Substitutions in a minibinder against mouse CDK5RAP1

The target was the MTTase N-terminal domain of the mitochondrial tRNA methylthiotransferase CDK5RAP1 from Mus musculus.

Target sequence: RKVYLETYGCQMNVNDTEIAWSILQKSGYLRTSNLQEADVILLVTCSIREKAEQTIWNRLHQLKVLKTKRPRSRVPLRIGILGCMAERLKGEILNREKMVDLLAGPDAYRDLPRLLAVVES

Starting binder sequence: MSKLEKLIEELSEKNMSDYEMIEKIAEQARKEGYGPYIAVARKNEEIYLTLVRVKPNEKPERLKYKYDKEERKFRYLPQ

Folding the sequences together gives this model.
């Protein structure tokens, strides 16, 4: 399985990306810089500003096309949001964005491999 | 029975969406010392919820739930 990690904003989110990657790597994930190769796309953001939120909403709409065009011979593409934005907006995201498969705040990153496994089967 | 467990039972008796239940559960969990950071994973109508309690000088506690769509209730998963 290949994961694409996209980091938004400040150094804290870069650190979160490294933590999430370390956890996923230990579970056997490979990291890709090619969005088309990814089986899992994770947006890492901790936004408290409305402009930064809009950037994420716009990005999710772009990524939805990748789910729609996903060849049936490949595992389903899974898209998640990591960071405190996931926690702050959890109900709103789940209600608005049916294409989002996973939300996790920093305290829950250690559960990411299990959560990804249940959505992949 | 904890306040969180009582809430989960009460929510199953109401005409409430799964995302509304998640919000209510998270709100009560926060009052009981679970941190603001949770994880939610969704596959079709299956929903998984993880709550984390981080305490100074203690090992983090993790509570895991799965939404049972037939009972309309988040069911606790043993650690």
């Amino acid at each position: 399985r290949k994961v694409y990690l996209e980091t938004y904003g400040c150094q804290m989110n870069v650190n979160d990306t490294e933590i999430a990657w370390s956890i996923l790597q230990k579970s056997g994930y490979l990291r890709t810089s090619n969005l088309q190769e990814a089986d899992v796309i994770l947006l890492v953001t901790c936004s408290i500003r409305e402009k930064a939120e809009q950037t994420i909403w716009n990005r999710l709409h772009q990524l939805k096309v990748l789910k729609t065009k996903r060849p049936r011979s490949r595992v389903p593409l899974r898209i998640g949001i990591l960071g405190c934005m996931a926690e702050r907006l959890k109900g709103e995201i789940l209600n608005r964005e049916k294409m989002v498969d996973l939300l996790a705040g920093p305290d829950a990153y250690r559960d990411l491999p299990r959560l990804l496994a249940v959505v992949e089967s | 029975m904890s306040k969180l467990e009582k809430l989960i039972e009460e929510l199953s008796e109401k005409n409430m969406s799964d995302y509304e239940m998640i919000e209510k559960i998270a709100e009560q969990a926060r009052k009981e010392g679970y941190g603001p950071y949770i994880a939610v994973a969704r596959k079709n109508e299956e929903i998984y919820l993880t709550l984390v309690r981080v305490k100074p000088n203690e090992k983090p506690e993790r509570l895991k739930y799965k939404y049972d769509k037939e009972e309309r209730k988040f069911r606790y998963l043993p650690q």

All structures and binding outcomes described here were computed rather than measured.

1. The starting design served as the first baseline for E23S+R42E. Binder E23, in helix 2, had formed a salt bridge with target K90, while binder R42, in strand 1, had hydrogen-bonded to the target backbone at L94, E97, K98 and V100. The pair was predicted to hurt binding and was set aside. No reliable bound structure emerged. Glutamate cannot donate hydrogen bonds to backbone carbonyls as arginine does, a plausible cost, although the serine may also have contributed.

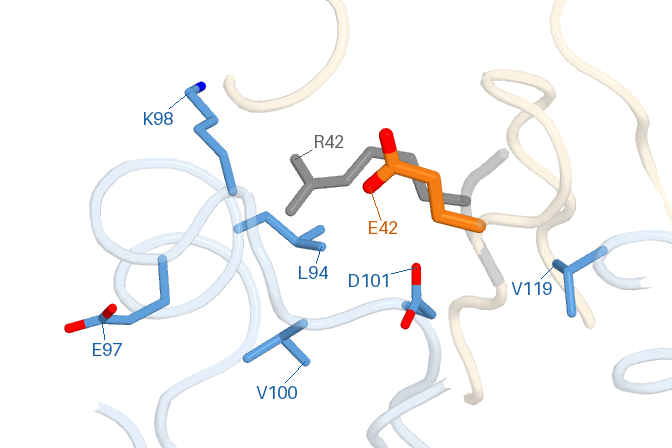
R42E, overlaid on the baseline pose, with the old side chain in gray, the new one in orange and target residues including L94, E97, K98 and V100 in blue. Here and below, any dashes link polar atoms that lie close in one sampled model; some don't hold up in repeat predictions, and the text doesn't count them.

2. E23K+V40Q reversed the charge facing target K90 and replaced a strand 1 valine that had rested against target L94 and paired its backbone with target L103. Predicted affinity turned out lower, and the baseline stood. The variant could not be placed with confidence. Repulsion between lysines, or a polar amide in a hydrophobic site, could have been responsible.

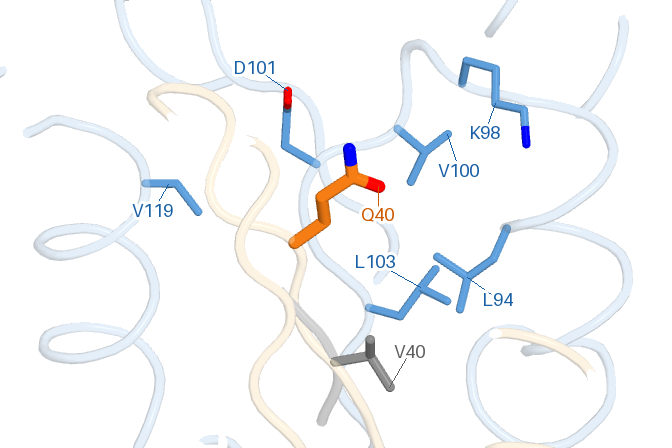
V40Q, overlaid on the baseline pose, near target L94, V100 and L103.

3. E23D+K64L shortened the acid facing target K90 and removed a strand 3 lysine that had paired with target D111 while lying against the like-charged target R114. The substitutions left computed affinity about the same and were not kept. Binder D23 retained only a hydrogen bond to the backbone of target G91, and L64 found no steady partner. New salt bridges, from binder R30 to target E87 and binder R62 to target D111, may have offset the losses.

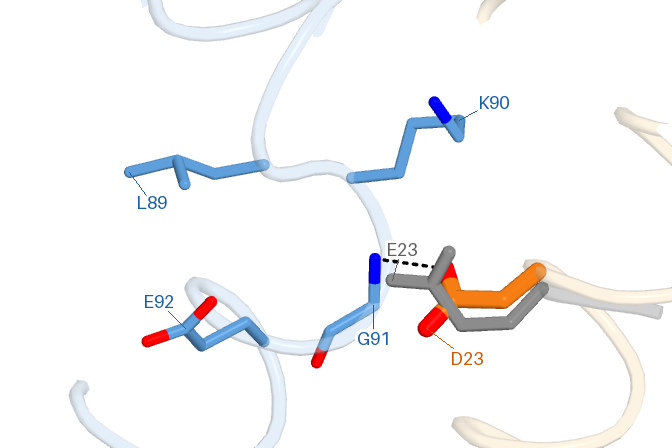
E23D beside target K90, G91 and E92.

4. Y19W+K43R enlarged two binder residues. Y19, in helix 2, had touched target L94 and N95, and K43, in strand 1, had touched target V119 and hydrogen-bonded to the backbone of target S121. The changes rendered the binder less potent in the prediction and were dropped. Both preserved the general chemistry of their positions, and without a dependable model of the complex the cause remained unclear.

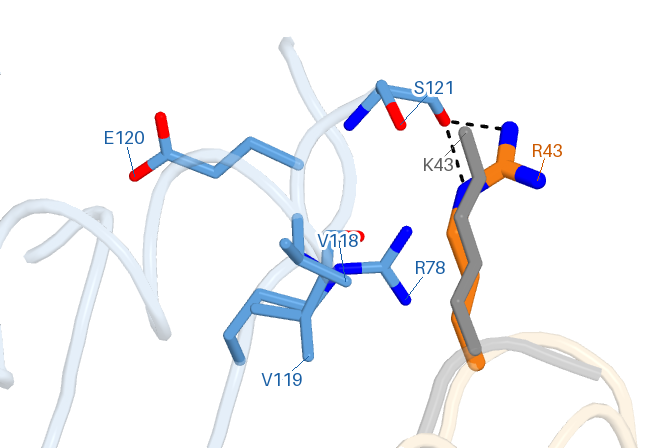
K43R with target R78, V119 and S121.

5. K64F put an aromatic ring in place of the binder lysine that lay by target D111 and R114. Its computed effect on binding was favorable, and the variant became the baseline. F64 lay against target R114, although the salt bridge was gone, as was a hydrogen bond from binder R62 to the backbone of target D107. A flat ring probably suited the arginine better than a second positive charge had. Leucine had also removed that charge in variant 3, but had made no such contact.

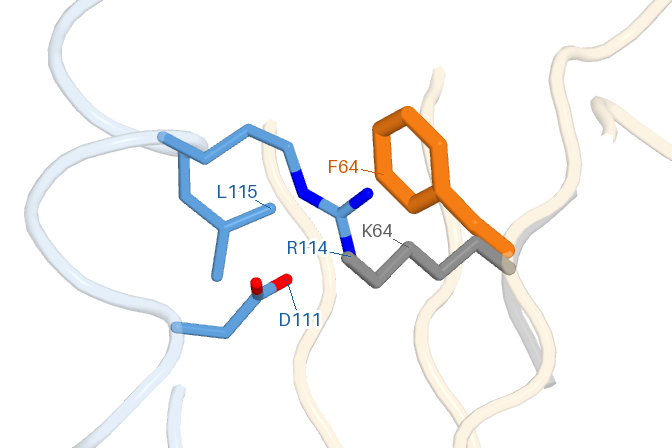
K64F with target D111, R114 and L115.

6. The next case was R30N+F64M. In the new baseline, R30 of binder helix 2 had formed a salt bridge with target E87, close to target K90, and F64 had leaned on target R114. The pair hurt predicted binding and was discarded. The bound arrangement was uncertain, so the loss of the ring and the loss of the ion pair both remained possible causes.

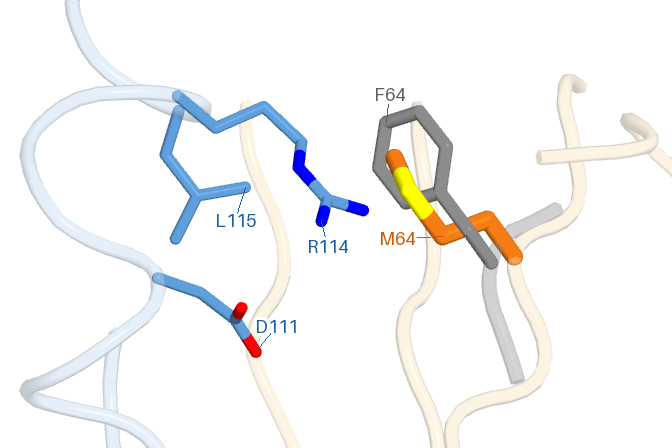
F64M with target D111, R114 and L115.

7. A41V added bulk to a strand 1 alanine that had touched target L115. Modelled affinity came out lower, and alanine stayed. No trustworthy placement was obtained that could explain the result. Valine branches right beside the backbone and might have fitted awkwardly, but one substitution could not establish a rule about size or branching.

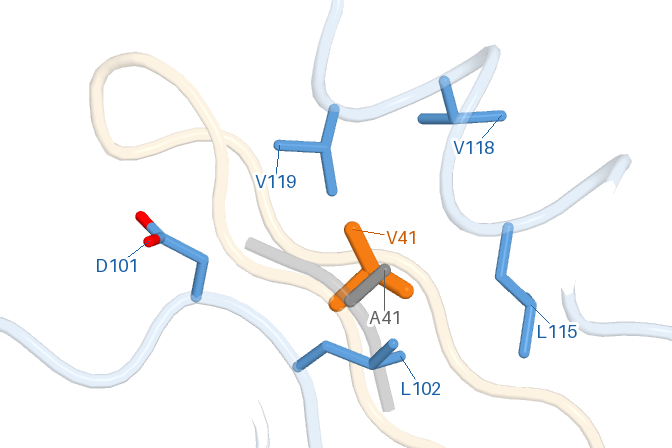
A41V among target L102, L115, V118 and V119.

8. T50S+V52I made two conservative changes in binder strand 2, where T50 had hydrogen-bonded to target D111 and V52 had touched target D107 and A108. The pair left predicted affinity essentially intact, and the baseline was retained. S50 preserved the hydrogen bond, I52 still met target A108, and binder F64 additionally reached target L115. A small hydroxyl at position 50 and an aliphatic group at 52 apparently sufficed.

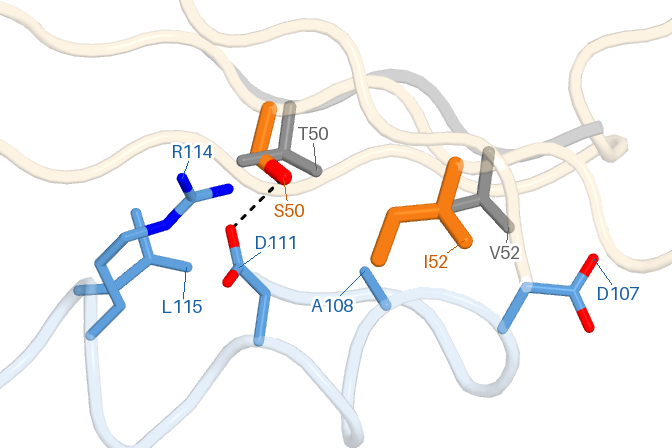
T50S+V52I with target D107, A108, D111 and L115.

9. K43F+T50E replaced the binder lysine that had contacted target V119 and S121, together with the threonine bonded to target D111. In the calculation this rendered the binder far less potent than the baseline, and it was rejected. No well-defined complex was found. A carboxylate facing target D111 would probably have been repelled, and a phenyl ring could not have replaced the lysine's hydrogen bond.

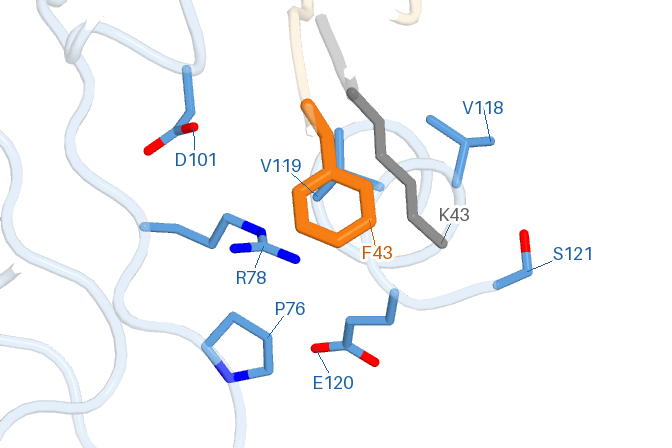
K43F with target R78, V119, E120 and S121.

10. V40Q+T50E combined two earlier substitutions, at the binder positions that had met target L94 and D111, respectively. The predicted effect was strongly unfavorable, and neither was kept. Again the binding mode was unresolved. Both variants containing T50E had fallen steeply, which suggested a charge clash with target D111, although T50E was never examined alone.

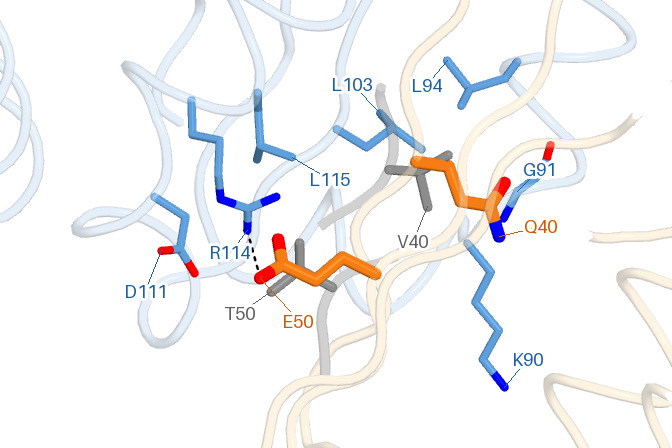
V40Q+T50E with target L94, L103, D111 and R114.

11. D18P+Y37G came next. Binder D18, in helix 2, had made no lasting target contact, whereas the loop residue Y37 had covered target G105, P106 and D107. The pair greatly helped predicted binding and became part of the baseline. P18 likewise had no steady partner, and G37 only grazed target E87, D107 and A108. Elsewhere, however, binder I22 met target K90, binder P36 met target P106, and binder R30 hydrogen-bonded to the backbone of target E87. Glycine may have let the loop and its neighbors settle closer, while proline may have steadied the start of the helix. Their contributions could not be separated.

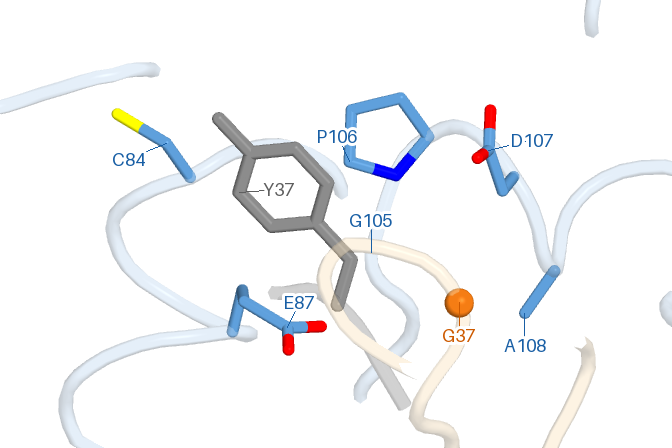
Y37G with target E87, G105, P106 and D107.

12. E23D+V54R altered the binder glutamate, by then hydrogen-bonded to the backbone of target G91 and E92, and a loop valine that had touched target D107. The substitutions boosted computed affinity, and both were carried forward. D23 kept the glutamate's contacts, and R54 formed a salt bridge with target D107, although binder R30 lost its bridge to target E87. The new charge pair was the likelier source of the gain, but V54R was not tested by itself.

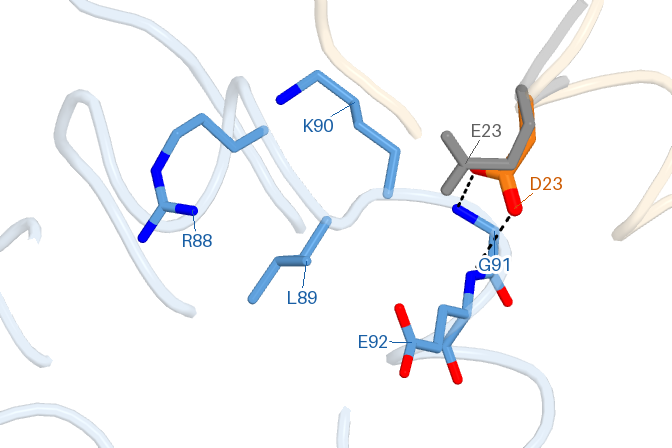
E23D with target R88, K90, G91 and E92.

13. V52D+F64A put an acid where binder V52 had touched target A108 and removed the ring lying on target R114. The variant was predicted to be less potent than the baseline and was not adopted. D52 formed a salt bridge with target R110, but binder R54 lost its bridge to target D107 and sat near the like-charged R110, while A64 scarcely reached target R114. The new ion pair apparently did not repay what was given up.

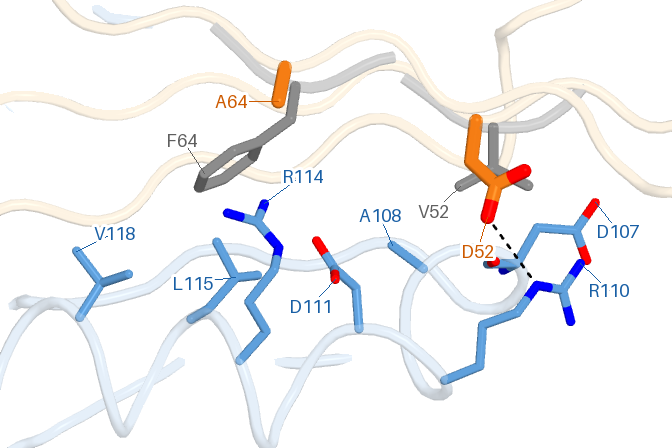
V52D+F64A with target D107, A108, R110 and R114.

14. D23T+R42Y changed two binder side chains that had bonded to the target backbone, D23 at G91 and E92, and R42 at L94, E97 and V100. The modelled effect was unfavorable, and the baseline held. T23 still hydrogen-bonded to target G91 and E92. Y42 kept its contact with target L94 and its main-chain pairing with target D101, but none of the arginine's side-chain hydrogen bonds. As in variant 1, losing the guanidinium group, which can serve several carbonyls at once, seemed the more probable cause.

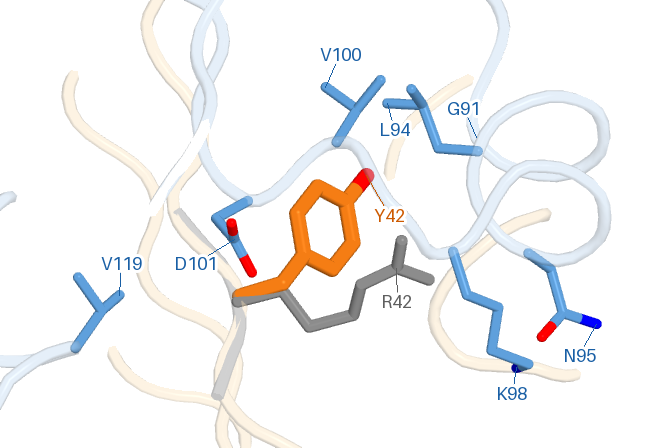
R42Y with target L94, K98, V100 and D101.

15. Y19L exchanged the helix 2 tyrosine, which had lain across target G91, L94 and N95, for a smaller aliphatic residue. Its predicted effect was essentially null, and tyrosine was retained. L19 no longer reached target G91 but still covered L94 and N95, suggesting that nonpolar contact mattered more here than the ring or its hydroxyl.

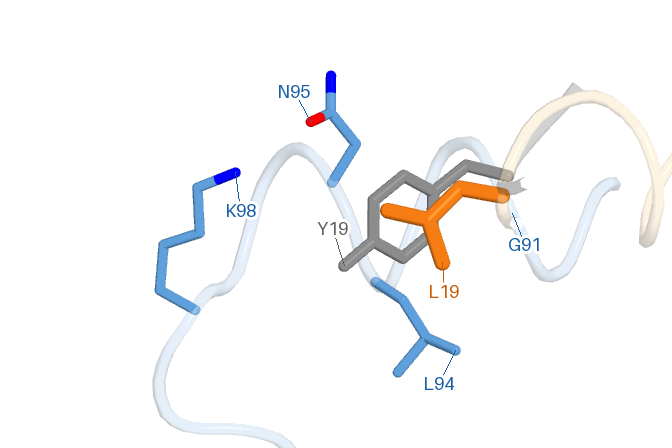
Y19L with target G91, L94 and N95.

16. I38S concerned a strand 1 residue that had nestled against target E87 and K90, with its backbone bonded to target E87 and G105. The substitution hurt computed binding and was left out. S38 kept those backbone bonds and added hydrogen bonds to target E87 and K90, but binder R30, P36 and T50 lost theirs to target E87, D107 and D111, respectively. The bulk of isoleucine probably helped seat the binder in a way that new polar contacts could not.

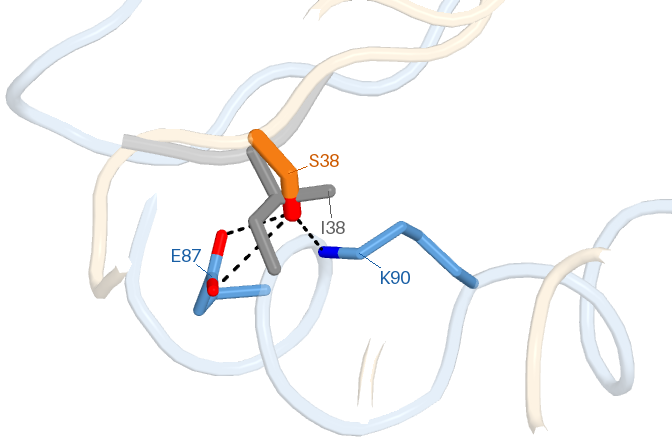
I38S with target E87 and K90.

17. A41I returned to the binder alanine facing target L115. Expected affinity turned out about the same, so the baseline remained. I41 reached target L102, L115, L116 and V119, yet the wider contact brought no clear gain. Because isoleucine is larger than valine and similarly branched, neither size nor branching alone accounted for variant 7, and the contacts left the difference unexplained.

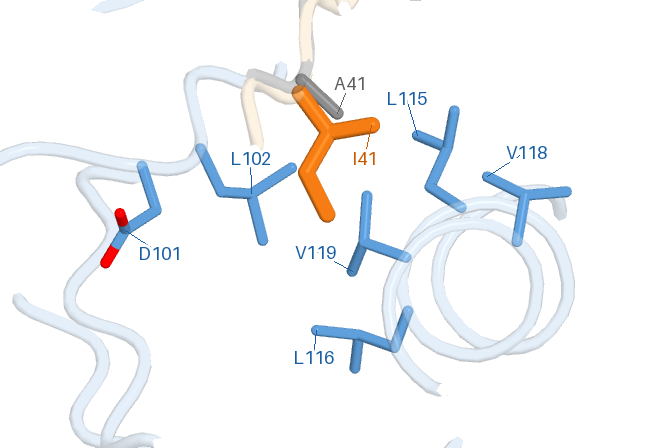
A41I among target L102, L115, L116 and V119.

The best design overall was variant 12, which carried D18P+E23D+Y37G+V54R+K64F and was predicted to bind far better than the starting design, with a confidently modelled interface.

Final binder sequence: MSKLEKLIEELSEKNMSPYEMIDKIAEQARKEGYGPGIAVARKNEEIYLTLVRRKPNEKPERLFYKYDKEERKFRYLPQ

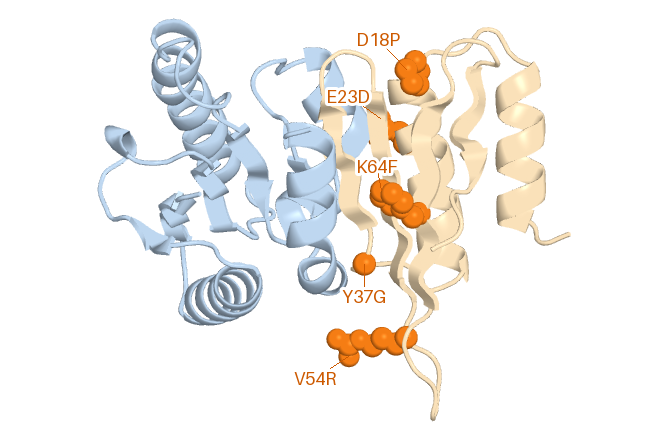
The final complex, with the target in pale blue, the binder in pale orange and the side chains that differ from the start as orange spheres.

The predictions favored a binder whose strand 1 paired, through the backbone of positions 38, 40 and 42, with target G105, L103 and D101. Along that strand they favored a bulky hydrophobic residue at 38 and, on the evidence of paired substitutions, valine at 40 against target L94 and arginine at 42 to bond with the target backbone. Position 41 accepted alanine or isoleucine. In binder helix 2, tyrosine or leucine served at 19, and either acid at 23.

Around target D107 to R114, the preferred binder had a small hydroxyl at 50, an aliphatic residue at 52 and phenylalanine at 64. Glycine at 37 was favored together with proline at 18, and arginine at 54, facing target D107, together with aspartate at 23. The predictions argued directly against serine at 38 and valine at 41. Less directly, they argued against glutamine at 40, replacing R42 or K43, aspartate at 52 and, most strongly, glutamate at 50 opposite target D111.